Design review of a nanobody against a TIGR04076 family protein

The site on this TIGR04076 family protein, from a Candidatus Aenigmatarchaeota archaeon, posed a mixed chemical problem. Small nonpolar side chains lay among acidic residues and exposed backbone, so a binder had to cover greasy surface without leaving polar groups unpaired. Every structure and effect on binding described here was computed, not measured.

Target sequence: MKGSVPFNIGSGGKKKFLITFDREGCIGAFSCSAVDEKLWEKVPEEGKVNLFGAVLNESGLYEIVLEEGQFSPDAETVCPVNVIKIKEITDEQAKEWEDKNRKQ

Starting nanobody: EVQLVESGGGLVQPGGSLRLSCTASGMTSSNYYMGWYRQAPGNQRELAATIKSDGTTFYADSVKGRFTISRDKNTVYLQMNSLKPEDTAVYYCHLSEGTEDGNWLKYWGQGTQVTVSS

The predicted pose of the binder on its target:
Amino acid sequence: MKGSVPFNIGSGGKKKFLITFDREGCIGAFSCSAVDEKLWEKVPEEGKVNLFGAVLNESGLYEIVLEEGQFSPDAETVCPVNVIKIKEITDEQAKEWEDKNRKQ
Amino acid sequence: EVQLVESGGGLVQPGGSLRLSCTASGMTSSNYYMGWYRQAPGNQRELAATIKSDGTTFYADSVKGRFTISRDKNTVYLQMNSLKPEDTAVYYCHLSEGTEDGNWLKYWGQGTQVTVSS
């Protein structure tokens, strides 16, 4: 029986998404936390949120790859200033991201 | 063009009630969030309450149980009960309207002042 890894990206069966977050542009409205508090952590002392588990990319944006069902898509919609983007990506793109950012 | 017109702000004593309304005109999508954000002097603009086009509602923790958001056609209401001085802020109506290409257009009203003071 094949074991399951915590982030079973690239195994197929579920859609994969890239979430990007412009933390510098975040105004601290906390609407994303209201729809998905486990993924979007409030940081009231900075007037921002953190995207849990995200890594900083070369463009200065925080990003993470998650599977369908691991996040609320409402976070992008409810954000008042468009600093959250959620984009479906291919299994190959998800694997490339995992190899670059999560490989030990 | 989408326009948002807010009303219902004012001065009220602690424990009092106010009802805000916001009417949207020019909307082109049935997929949206519409609601209220508030900004006190020196603070960030924060969510108070929002309602999705399917009727789902979300509230900031600080207002749960005291504020109720509702919708009638293209008008959204915020019933604010048990008001506290900490609720003093400019309240902005906000609309997030979905497009066919998966993007979201964001619109703000001009704001209405709510002041809770003895």

Residues are numbered sequentially along each chain, not by an antibody scheme. Each mutant was built on and compared with the incumbent, the best design up to that point.

The first mutant carried K52I in CDR2, where the lysine had formed a salt bridge with target D74. The predicted effect was strongly negative. No reliable pose emerged, but the loss of a polar partner for that aspartate was a plausible cause.

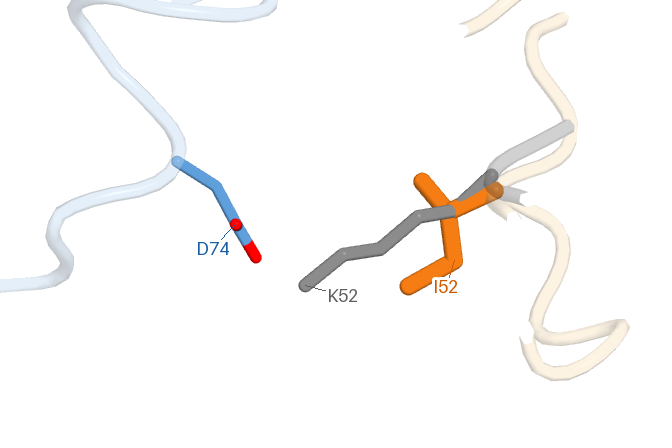
K52I overlaid on the earlier pose beside target D74, with the old side chain gray, the new one orange and target residues blue. Each close-up shows one of several predicted models, with close polar atoms joined by dashes; only those that persist from model to model count as bonds in the text.

W104K replaced a CDR3 tryptophan that rested against target E76 and T77. It was predicted to boost binding and became the incumbent. The lysine kept both contacts, formed a salt bridge with target E76 and hydrogen-bonded through its backbone to target N82. A flexible, positive side chain probably suited this acidic edge.

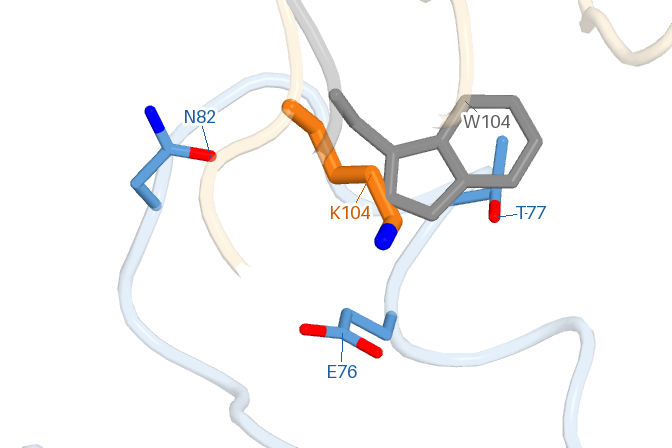
W104K with target E76, T77 and N82.

K106Y changed a CDR3 lysine that hydrogen-bonded to the backbone of target E76, T77 and C79 and touched P80 and N82. The predicted effect was negative. The tyrosine lay against target P80, V81 and N82, but the backbone bonds disappeared, as did the salt bridge from binder K104. In this background, the added packing apparently did not repay those losses.

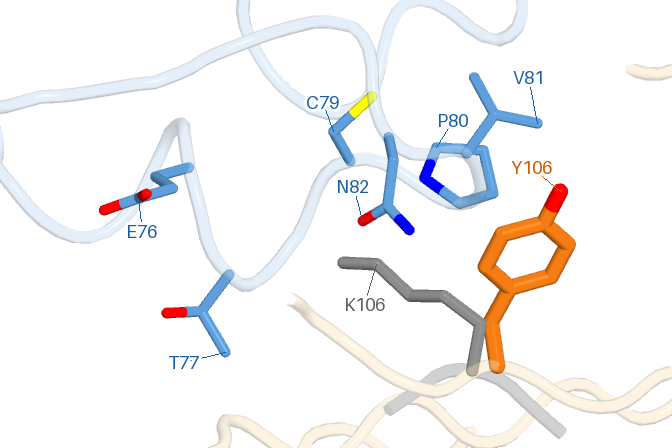
K106Y with target E76, T77, C79, P80, V81 and N82.

K52I was next paired with F58Y, altering the lysine that bridged to target D74 and a CDR2 phenylalanine that covered target A34 and V35. Predicted binding was essentially unchanged, and the incumbent stayed. Binder I52 touched target D74 and T77, while binder Y58 gained a hydrogen bond to D74 and binder Y33 lost one. The new hydroxyl may have compensated for the lysine, although W104K had also arrived since the first mutant.

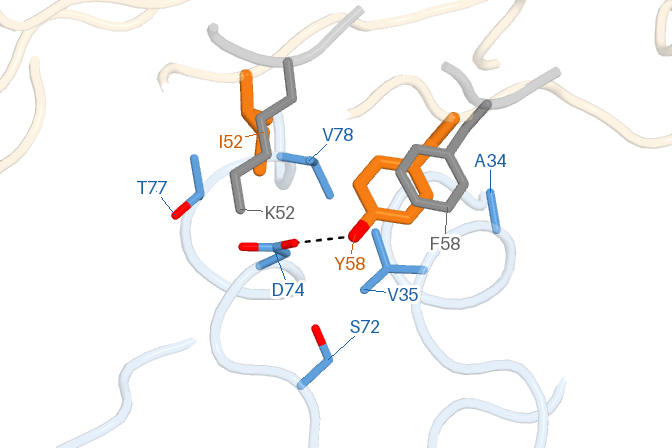
K52I and F58Y with target A34, V35, D74 and T77.

Another mutant combined F58Y, at the ring over target A34 and V35, with G98Q, at a CDR3 glycine that had no lasting contact. The predicted effect was positive, and both were kept. The tyrosine preserved the ring's packing, and the glutamine hydrogen-bonded to target T77. That bond may have helped, but neither mutation was tested alone.

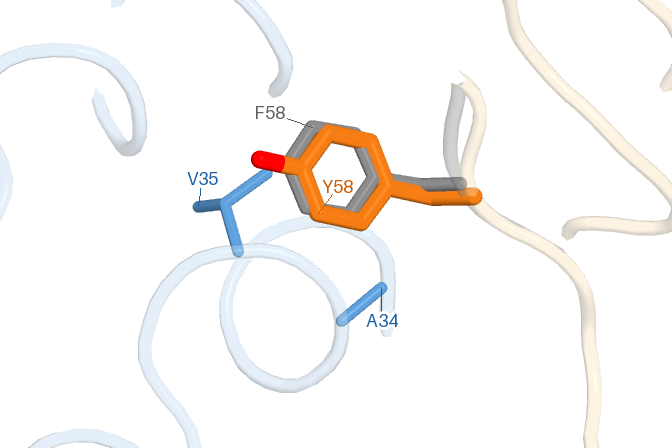
F58Y with target A34 and V35.

S96F replaced a CDR3 serine that hydrogen-bonded to the backbone of target T77. This was predicted to diminish binding sharply, and the complex could not be modelled with confidence. A phenyl ring cannot make that bond and may have been too large for the space.

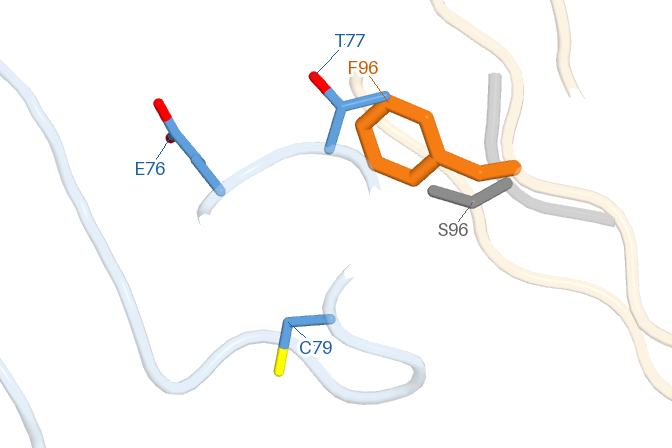
S96F overlaid on the earlier pose, with target E76, T77 and C79.

H94F and S96H together changed the same serine and a CDR3 histidine that lay against target P80 and hydrogen-bonded to its backbone. The predicted effect was strongly negative, with no trustworthy pose. Disrupting closely fitted backbone bonds was a likely cause, though the blame could not be divided between the mutations.

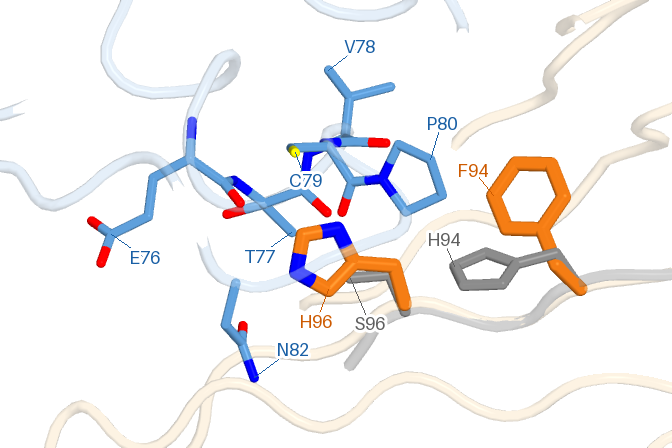
H94F and S96H overlaid on the earlier pose, with target T77, V78, C79 and P80.

E97Q, at a CDR3 position without steady contacts, was combined with K106Y, at the lysine bonded to the backbone of target E76, T77 and C79. The pair was predicted to boost binding and was carried forward. The tyrosine again covered target P80, V81 and N82, binder K104 again lost its salt bridge, and the glutamine found no steady partner. The contacts therefore did not explain the reversal from K106Y alone. Removing a negative charge near an acidic site may have mattered, as may the intervening F58Y and G98Q.

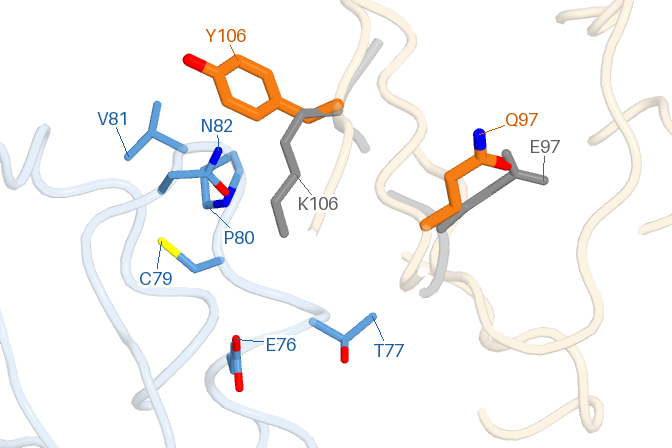
E97Q and K106Y with target E76, T77, P80, V81 and N82.

K52I was then made on this incumbent, whose lysine still touched target D74 and formed a salt bridge with it. The predicted effect was positive, and the mutation was retained. The isoleucine packed against target D74 and T77, binder T50 reached target V78, and binder Y58 took over from Y33 in hydrogen-bonding to the aspartate. Isoleucine thus seemed tolerable once tyrosine occupied position 58, though the earlier neutral pairing suggested that the gain also depended on the CDR3 changes.

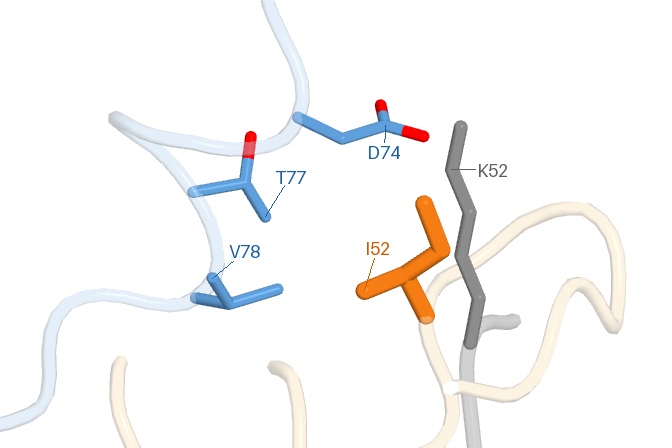
K52I with target D74, T77 and V78.

K104W and Y106T replaced the lysine that hydrogen-bonded to target N82 and the E76 backbone, and the tyrosine over target P80 and V81. Together they were predicted to diminish binding greatly. The tryptophan touched only target T77, while the threonine touched target P80 and hydrogen-bonded to N82. Packing by binder T50, I52 and Y58 also receded, suggesting that the disturbance spread to CDR2.

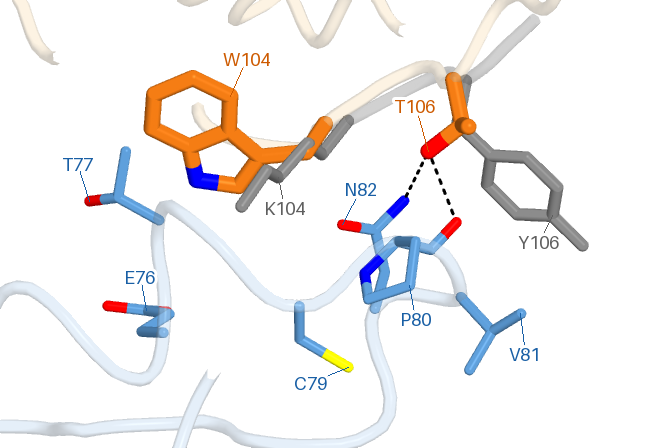
K104W and Y106T with target E76, T77, P80, V81 and N82.

L105F altered a CDR3 leucine that only grazed target N82. The predicted effect was neutral, so leucine stayed. The phenylalanine made equally little contact, which probably left its extra surface unused.

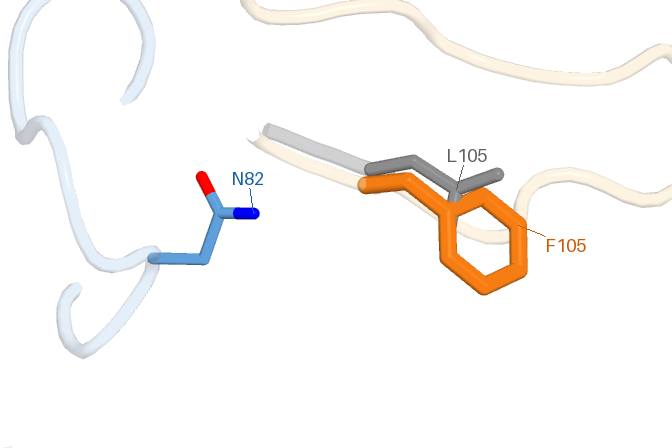
L105F with target N82.

Y33F removed the hydroxyl from a CDR1 tyrosine that by now leaned only on target T77. Predicted binding hardly moved, and the incumbent stood. The phenylalanine touched target T77 and V78. The hydroxyl was presumably dispensable, having already lost its bond to target D74.

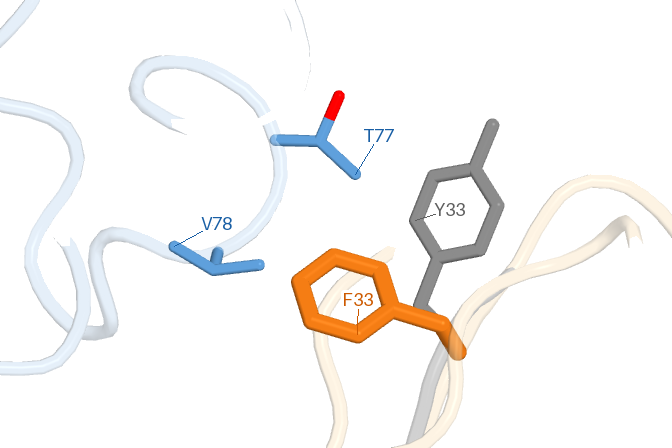
Y33F with target T77 and V78.

Y33V put a small branched residue in place of that same ring on target T77. The predicted effect was positive, making this mutant the incumbent. The valine scarcely reached T77, and binder I52 lost its contact with target D74, so the contacts offered no explanation. Relief of crowding was one possibility.

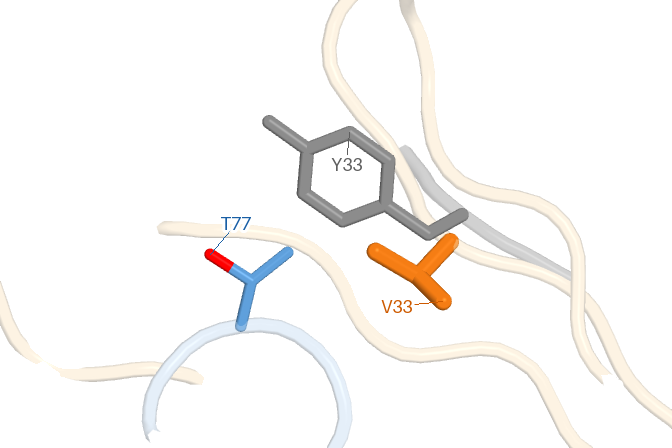
Y33V with target T77.

Y106S exchanged the ring covering target P80 and V81 for serine. It was predicted to diminish binding. The serine hydrogen-bonded to the backbone of target P80, but binder H94 lost its own bond there. The mutant seemed to have given up nonpolar packing merely to swap one hydrogen bond for another.

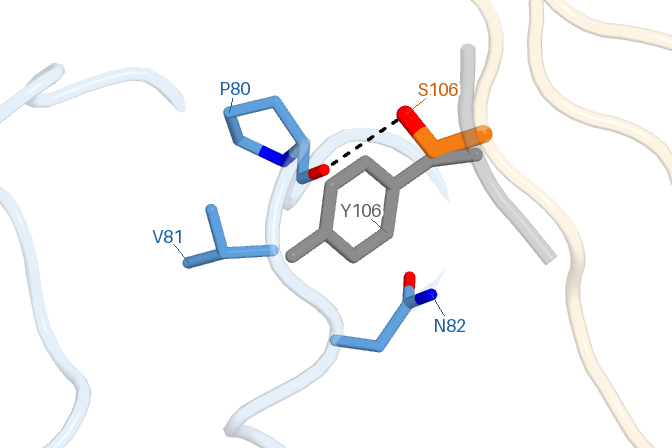
Y106S with target P80, V81 and N82.

Y58F and Y106H changed two tyrosines, the first hydrogen-bonded to target D74 while also touching A34, V35 and V78, and the second resting on target P80 and V81. The predicted effect was negative. Both new rings kept the packing, and the histidine bonded to target N82 and the P80 backbone. However, the bond to target D74 vanished, as did that from binder H94 to target P80, and either loss could have been responsible.

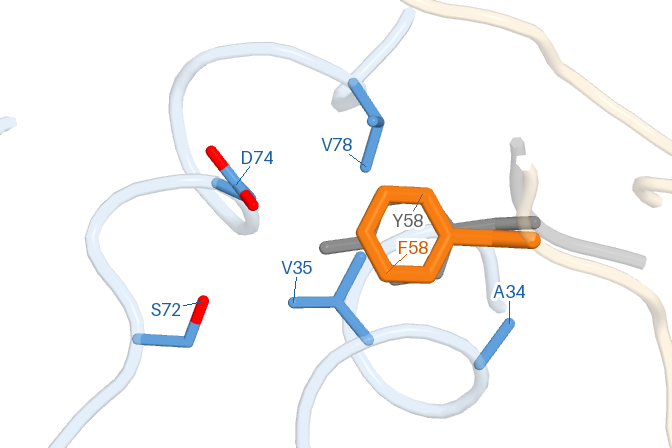
Y58F with target A34, V35, D74 and V78.

Y58W and L105S replaced that same partner of target D74 and the leucine that brushed target N82. The pair was predicted to diminish binding severely, and no dependable pose was found. Since position 105 had made so little contact, the bulk of tryptophan was the likelier cause, although no mutant isolated it.

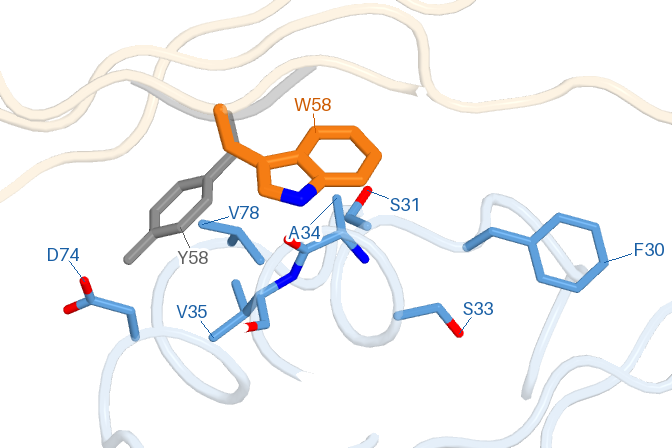
Y58W overlaid on the earlier pose, with target S31, A34, V35, D74 and V78.

The best design overall carried Y33V, K52I, F58Y, E97Q, G98Q, W104K and K106Y. It was predicted to bind far better than the starting nanobody, and its interface was modelled with confidence.

Final sequence: EVQLVESGGGLVQPGGSLRLSCTASGMTSSNYVMGWYRQAPGNQRELAATIISDGTTYYADSVKGRFTISRDKNTVYLQMNSLKPEDTAVYYCHLSQQTEDGNKLYYWGQGTQVTVSS

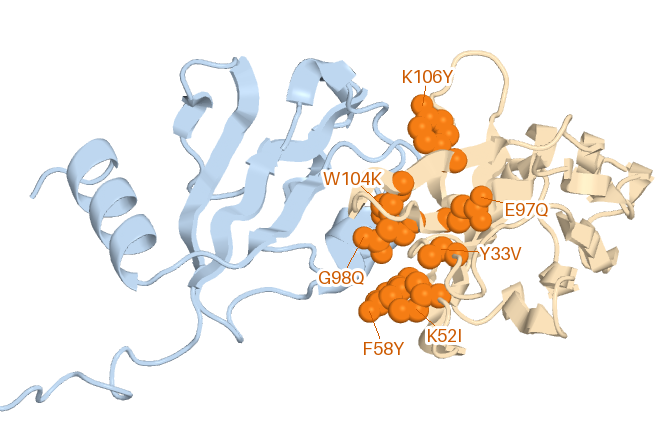
The final complex, with the target pale blue, the binder pale orange and side chains that differ from the start as orange spheres.

The predictions favored a binder that covered the target's small nonpolar residues while pairing the polar groups between them. In the binder framework, Y37 and W108 lay against target P80, and L47 made a backbone hydrogen bond with target A29, though none was varied. In CDR2, the preference was for tyrosine at 58, covering target A34, V35 and V78 and bonding to D74, with isoleucine at 52 helpful only alongside that tyrosine and the revised CDR3. In CDR3, it was for histidine at 94 and serine at 96 next to the target backbone, lysine at 104 near target E76, and tyrosine at 106 over target P80 and V81, accompanied by glutamines at 97 and 98. Binder position 33 ultimately did better with a small side chain, and 105 gained nothing from a ring. The predictions argued against bulky residues at 96, against removing the lysine at 52 without the support of Y58, and against shrinking the ring at 106. Tryptophan was disfavored at 104 and probably also at 58.